Editing a minibinder against a fungal thioredoxin-like protein

The target is a thioredoxin-like fold domain-containing protein from Agaricomycetes: MTCSSTSQPELTIFHNPSSPPSKTALKLLQDAVSRPYPPTSPKHEPLHFDLQVVEGPPTQDQLRSILSYVAPEGRTAAGSVFLSAHPAAEPEKPADVEAIPKLASQHPSALKWPIVVDWAGGRASVGNVDGVKAMLEELRKVRDGEVPPPEEYKPKGWFS

The starting design is an 88-residue minibinder: SLNRMIRIAERIYSPLNNQLEGIKDAIERLRRQARRASGQQRRRAIRRIRRLMRQYRRVRRPFLRINRFLKRLFNLRWRLQQAGQQPQ

Here is the predicted structure of the unmutated complex.
Amino acid sequence: MTCSSTSQPELTIFHNPSSPPSKTALKLLQDAVSRPYPPTSPKHEPLHFDLQVVEGPPTQDQLRSILSYVAPEGRTAAGSVFLSAHPAAEPEKPADVEAIPKLASQHPSALKWPIVVDWAGGRASVGNVDGVKAMLEELRKVRDGEVPPPEEYKPKGWFS
Amino acid sequence: SLNRMIRIAERIYSPLNNQLEGIKDAIERLRRQARRASGQQRRRAIRRIRRLMRQYRRVRRPFLRINRFLKRLFNLRWRLQQAGQQPQ
């Protein structure tokens, strides 16, 4: 490992350019890494994270991970988490994730856009701009030392 | 054929749905601004919300018609697939 410490957080946005909330979320994330955050405090630095933009739905395996983050009890059907009220979703609303990527590719409006994931922190926001703002606020708290980084950011044997 | 009708209906549905989502997003943003504002800024935000609500109602009507039509088409396709028939 060329870096001896925990890597910078990586956030992924699964983005639909035709979705207004997806465009809003992308702008929030891009501004957060390039401009002072919060934007009302021009004295502050941008947030520090890597942003990956994927124009398309998550893969099946990614959906399983995201489901585990947002519904850890395992009692929530995948379709109710990820699918919108689009007519294509209702008769084929699956209990599991397998059918979702194909459905979203055929009928993009059937997925709740955007999906934003903090893989290292095990957090996600599905179809919710307010959830993205909450994720950014958590990253700010870590930047400013108000909360410790997630356990995955600390290497074993940290000098404490 | 059923699949062709679905494709045509989807081309009408998608722009209307995106327009409604955009109007809802704009209204919610303006409501937050109005809660924090006073005086002329609050009054301007409220007037803009009212204009957007009128636009929303105008778009919502054709959207509901196409949404109901598209729902019937998908329900029919589902029933045909359960019976072992394939739409054309």

The site has two main patches. Target Pro20, Pro21 and Thr24 face the binder's first helix, while target His86, Pro87, Ala88, His107 and Ser109 form a patch reached by both helices. Nothing here comes from experiment: structures and binding outcomes alike are computed predictions. Each mutant is made from, and compared with, the best binder so far, called the parent.

What is the expected outcome of Glu21Ala with Leu70Val? Glu21, in the first helix, rests on target Pro20, and Leu70, in the second, on target Pro87.

Result: Much diminished binding is predicted. The mutant cannot be placed reliably on the target. Both edits shorten side chains that cover prolines, which may remove useful packing.

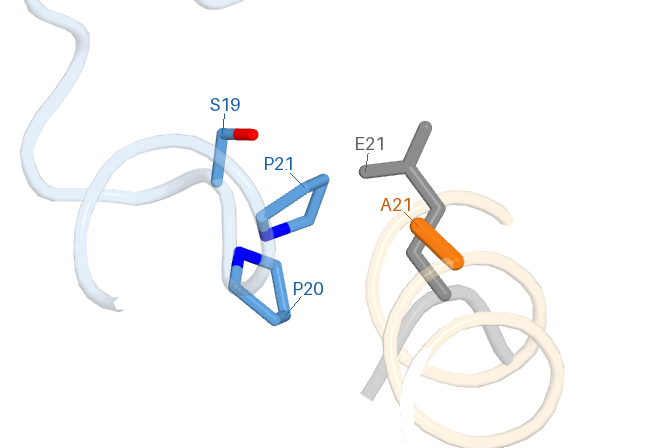
Glu21Ala is shown with the old side chain in gray, the new one in orange, and target Ser19, Pro20 and Pro21 in blue. Only one of the repeated predictions is pictured each time, with dashes for its possible hydrogen bonds; some don't hold up in repeat predictions, and the text doesn't count them.

Do Ser14Leu and Asn75Glu weaken the interaction? Ser14 only grazes target Ser109, as Asn75 does target Pro91.

Result: Yes, the predicted interaction is far weaker. No dependable complex emerges. Leucine may crowd a spot suited to a small polar group, though the added charge could also matter.

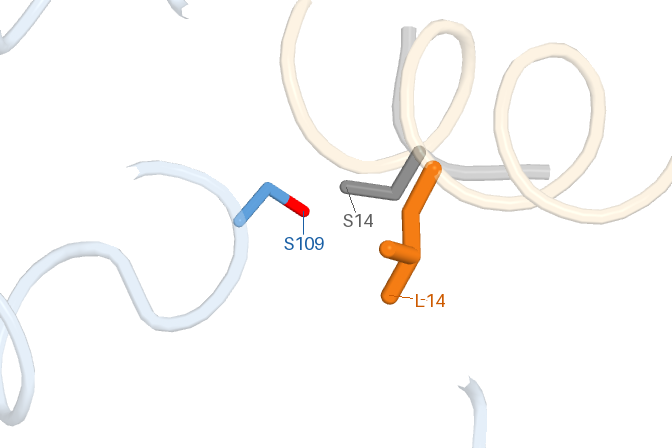
Ser14Leu is shown beside target Ser109.

Is the Glu21Leu, Arg32Tyr and Phe74Glu mutant predicted to bind more tightly than the parent? Glu21 meets target Pro20, Arg32 pairs with target Asp130 near target Lys133, and Phe74 lies against target His86, Pro87, Ala88 and His107.

Result: No; predicted binding is much weaker. The placement is uncertain. Putting a carboxylate where an aromatic ring sits among other rings is plausibly costly, but that edit is not tested alone.

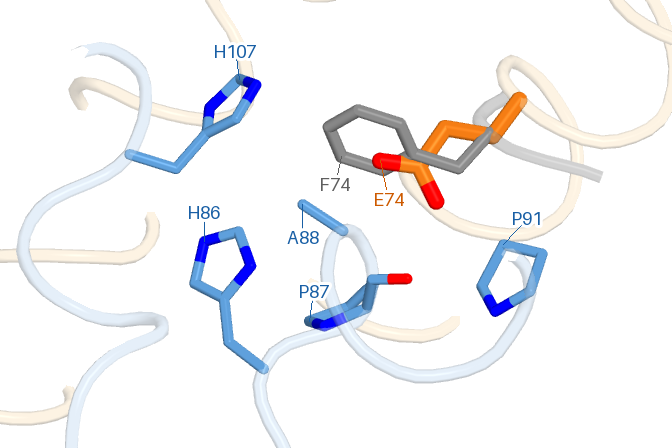
Phe74Glu is overlaid on the parent's pose near target His86, Pro87, Ala88 and His107.

Would Asn18Asp, Glu21Ala and Asn75Ser tighten or loosen the grip? Asn18 brushes target Ser18 and Pro20, Glu21 leans on that proline, and Asn75 skims target Pro91.

Result: Loosen it greatly, the prediction says. The new contacts cannot be trusted. Glu21Ala again accompanies a loss, suggesting that alanine is too short here.

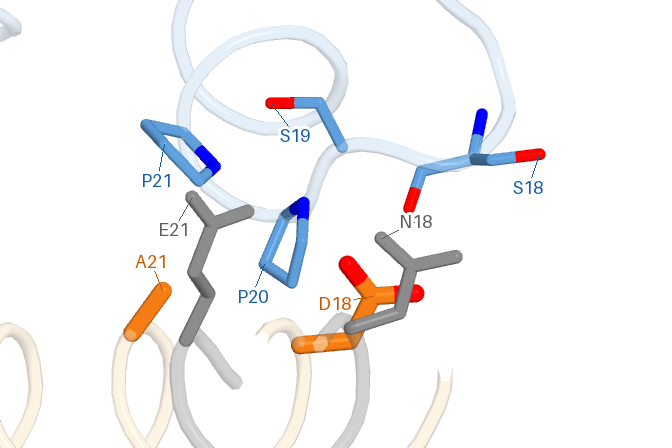
Glu21Ala and Asn18Asp are shown with target Ser18, Ser19, Pro20 and Pro21.

What should we expect from Glu21Lys with Asp25Ser? Glu21 sits against target Pro20, and Asp25, a helical turn away, hydrogen-bonds to target Thr24.

Result: A large loss of binding is expected. No clear arrangement is found. Removing two acids and adding a lysine may upset an already very positive binder.

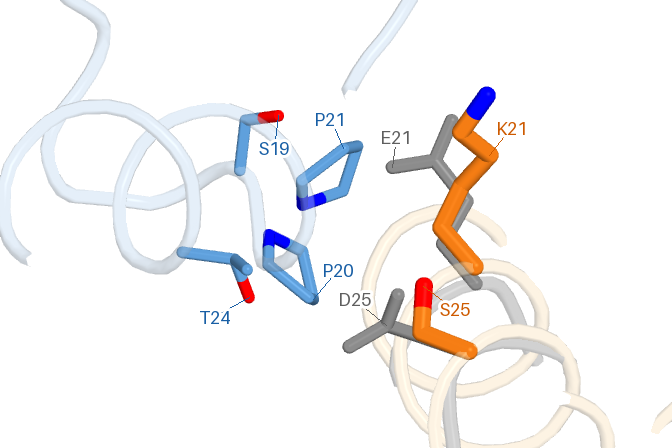
Glu21Lys and Asp25Ser are overlaid on the parent's pose near target Pro20, Pro21 and Thr24.

Do Glu10Asn, Asn17Asp and Leu70Glu weaken the interaction? Glu10 hydrogen-bonds to target His86 and His107, Asn17 just reaches target Ser109, and Leu70 covers target Pro87.

Result: Yes, the computed weakening is severe. The binder's position is unresolved. Losing the acid beside the histidines and pressing a charge against proline are both plausible causes.

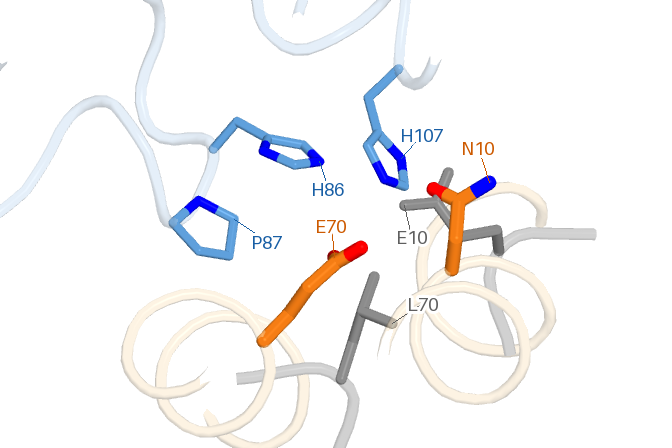
Glu10Asn and Leu70Glu are shown with target His86, Pro87 and His107.

Is the Asn17Ser and Phe74Val mutant expected to bind more tightly? Asn17 lightly touches target Ser109, while Phe74 spans target His86, Pro87, Ala88 and His107.

Result: No, predicted binding is essentially unchanged, and the parent stays. Ser17 makes no lasting contact, and Val74 reaches only target Ala88. Binder Arg77 gains a hydrogen bond to target His107, perhaps offsetting the lost ring.

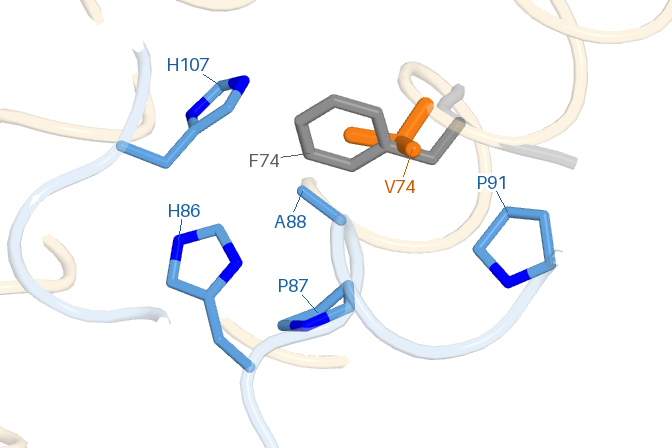
Phe74Val is shown with target His86, Pro87, Ala88 and His107.

Would Glu28Ser tighten or loosen the grip? Glu28, in the first helix, has no consistent contact with the target.

Result: Tighten it, by prediction, and this mutant becomes the parent. Ser28 has no regular partner either, and binder Lys71 loses its salt bridge to target Glu90. The contacts do not explain the gain.

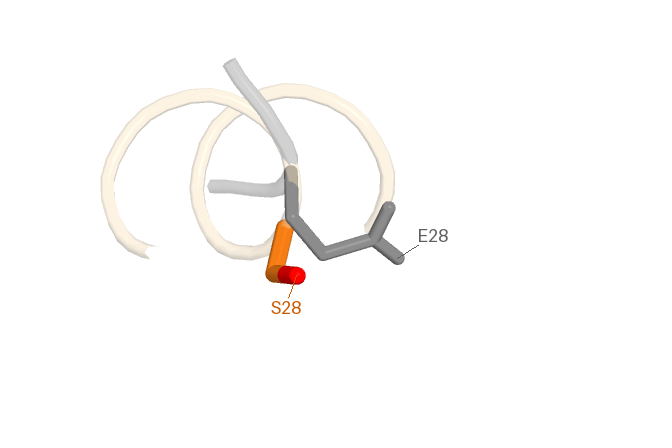
Glu28Ser is shown with no target residue near enough to draw.

What is the expected outcome of Glu10Asp with Asn67Lys? Glu10 bonds to target His86 and His107, and Asn67, in the second helix, grazes target Ala85 and Pro87.

Result: Improved binding is predicted, and both edits carry forward. Asp10 keeps both histidine partners, and Lys67 lies against target Pro87. Binder Tyr13 and Ser14 now engage target Ser109, and binder Lys71 regains its salt bridge. The shorter acid may draw the first helix closer, though either edit could be responsible.

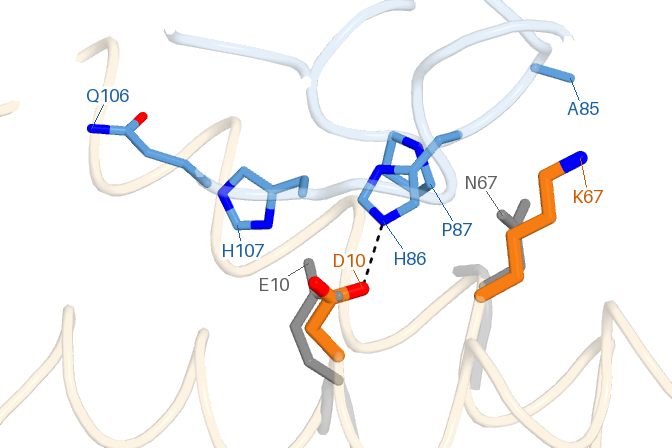
Glu10Asp and Asn67Lys are shown with target Ala85, His86, Pro87 and His107.

Does Ser14Thr weaken the interaction? In the new parent, Ser14 hydrogen-bonds to target Ser109.

Result: No, the modelled interaction is essentially unaffected, and the edit is not kept. Thr14 makes the same bond, so its extra methyl seems merely tolerated.

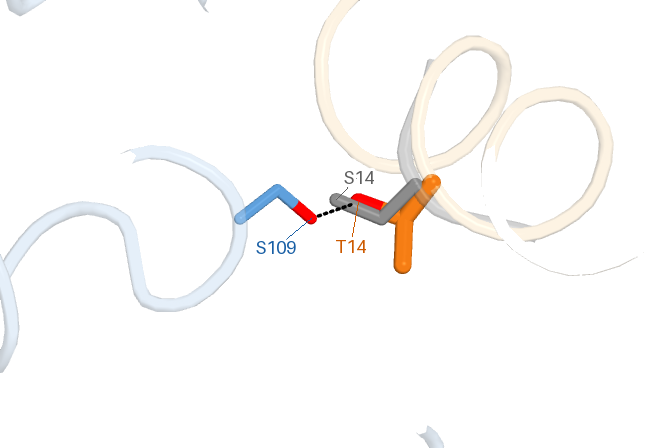
Ser14Thr is shown beside target Ser109.

Is Leu70Arg predicted to give tighter binding than the parent? Leu70 rests against target Pro87.

Result: No; expected binding is far weaker. No trustworthy complex remains. This single edit suggests that the proline ring needs a nonpolar neighbour here and accommodates a long, charged one poorly.

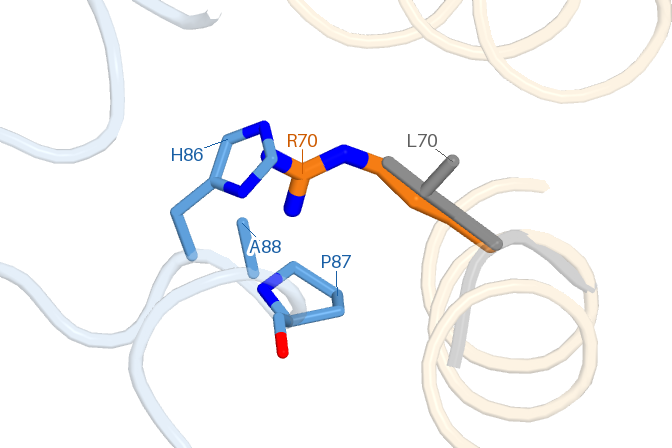
Leu70Arg is overlaid on the parent's pose near target His86, Pro87 and Ala88.

Would Gly22Ile, Arg32Tyr and Trp78Lys tighten or loosen the grip? Gly22 skims target Pro20, Arg32 lies near the like-charged target Lys133, and Trp78 has no stable contact in this parent.

Result: Likely loosen it, according to the prediction. Ile22 settles on target Pro20, while Tyr32 and Lys78 hold nothing consistently. Binder Glu21 loses target Pro20 and binder Asp25 loses target Thr24, so the bulkier isoleucine may wedge its neighbours away.

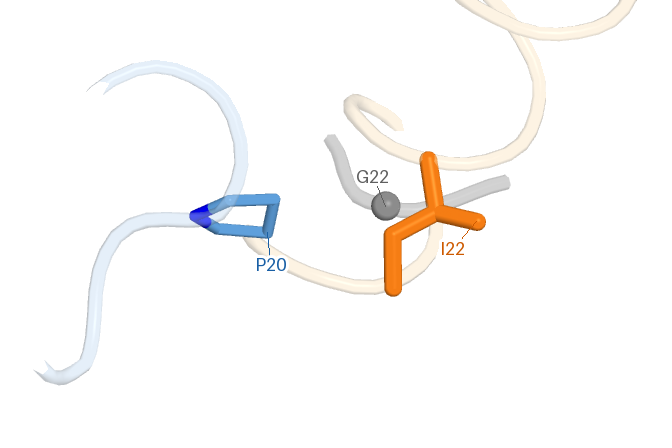
Gly22Ile is shown beside target Pro20.

What should we expect from Asn18Arg with Lys67Leu? Asn18 now hydrogen-bonds to the backbone of target Ser18 and touches target Pro20, while Lys67 meets target Pro87.

Result: Modelled binding is much diminished. Arg18 touches target Ser18 without the hydrogen bond, and Leu67 keeps the proline contact. Binder Tyr13 and Ser14 both lose target Ser109, suggesting that the long arginine displaces the first helix.

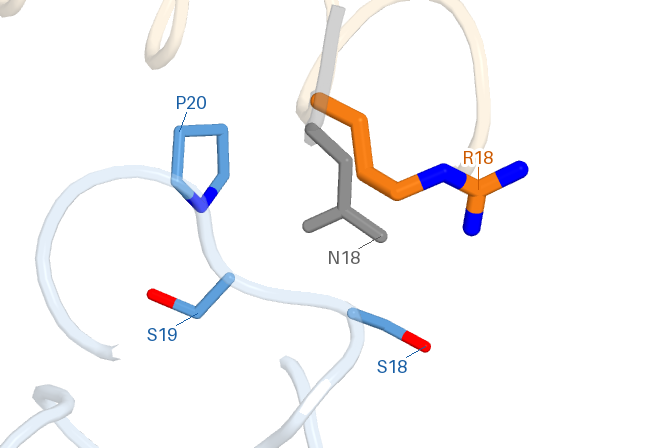
Asn18Arg is shown with target Ser18, Ser19 and Pro20.

Do Asp10His, Lys71Arg and Phe74Trp weaken the interaction? Asp10 bonds to target His86 and His107, Lys71 touches target Pro87 and pairs with target Glu90, and Phe74 fills the patch around target Ala88.

Result: Yes, predicted binding falls sharply. The binder finds no convincing position. Histidine removes the negative charge and tryptophan may overfill the patch, but the edits cannot be separated.

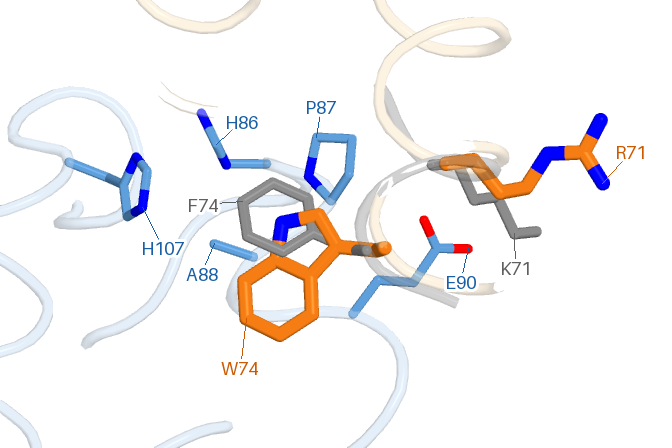
Phe74Trp and Lys71Arg are overlaid on the parent's pose near target His86, Pro87, Glu90 and His107.

Is the Ile6Lys mutant predicted to bind more tightly? Ile6, early in the first helix, only brushes target His107.

Result: No; computed binding is much weaker. The complex is poorly defined, and so faint a contact hardly explains the loss. Lysine might disturb the binder's own packing or add unwelcome positive charge.

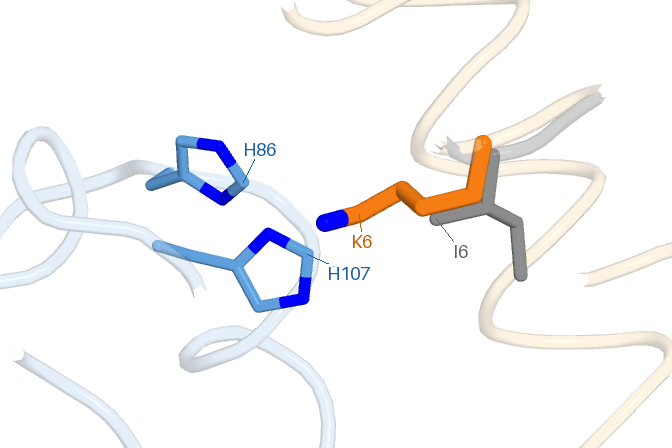
Ile6Lys is overlaid on the parent's pose near target His86 and His107.

Would Ser14Thr, Asp25Leu and Lys67Asn tighten or loosen the grip? Ser14 hydrogen-bonds to target Ser109, Asp25 to target Thr24, and Lys67 leans on target Pro87.

Result: Tighten it greatly, by prediction, and this mutant becomes the parent. Thr14 keeps its bond, Leu25 covers target Pro20 and Pro21, and the restored Asn67 only grazes target Ala85 and Pro87. Burying the prolines under leucine is a plausible reason, since Ser14Thr alone changes little, but Asp25Leu is not isolated.

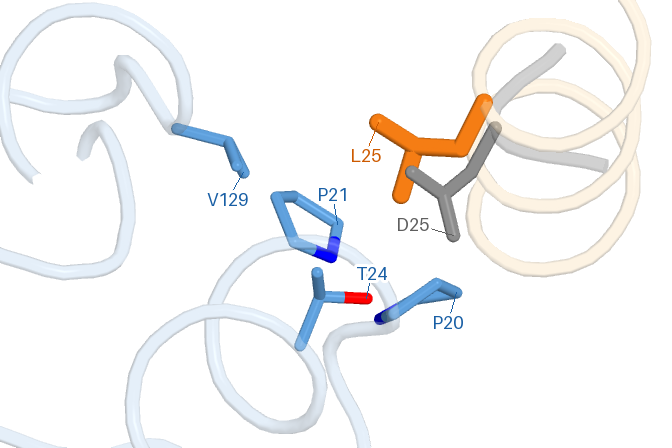
Asp25Leu is shown with target Pro20, Pro21, Thr24 and Val129.

What is the expected outcome of Tyr13Phe, Lys71Val and Phe74Tyr? All three old residues touch target Pro87. Tyr13 also meets target His86 and Ser109, and Phe74 meets target His86, Ala88 and His107.

Result: Far weaker binding is predicted. No reliable contacts can be read. Removing one ring hydroxyl, adding another and shortening the lysine may together spoil the fit around the proline.

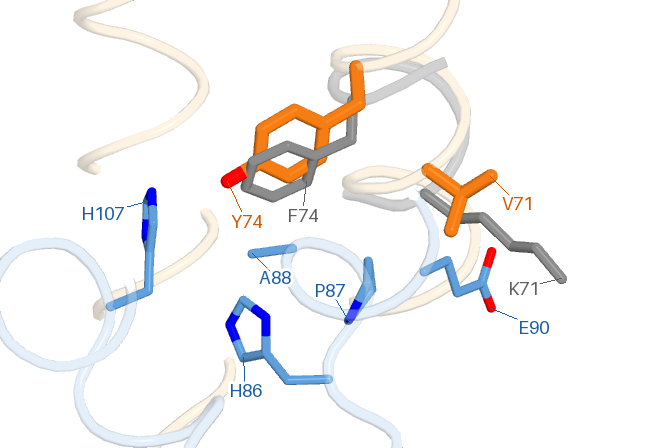
Phe74Tyr and Lys71Val are overlaid on the parent's pose near target His86, Pro87, Glu90 and His107.

The best design overall carries Glu10Asp, Ser14Thr, Asp25Leu and Glu28Ser. Its interface is confidently modelled, and it is predicted to bind far better than the start.

Its sequence is: SLNRMIRIADRIYTPLNNQLEGIKLAISRLRRQARRASGQQRRRAIRRIRRLMRQYRRVRRPFLRINRFLKRLFNLRWRLQQAGQQPQ

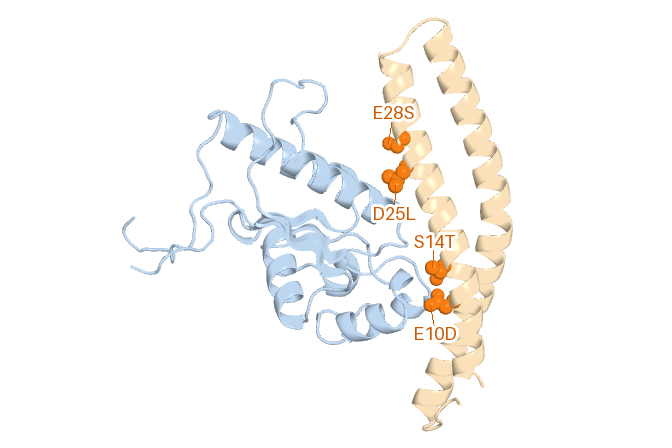
The final complex is shown with the target in pale blue, the binder in pale orange, and side chains that differ from the start as orange spheres.

What does this target want from a binder? On the first helix, the predictions favor an acid at position 10 for target His86 and His107, with binder Tyr13 alongside. They favor a small hydroxyl side chain at 14 for target Ser109 and asparagine at 18 for the backbone of target Ser18. Binder Glu21 and Leu25 cover target Pro20 and Pro21, and serine is preferred to glutamate at 28 for reasons the contacts do not show.

On the second helix, they favor nonpolar Leu70, long Lys71 and aromatic Phe74 around target Pro87, although valine at 74 is tolerated alongside Asn17Ser. The clearest things to avoid in the binder are arginine at 70 and lysine at 6. Combined edits also argue, less firmly, against bulk at 14, 18 or 22 and against giving up the acids at 10 and 21.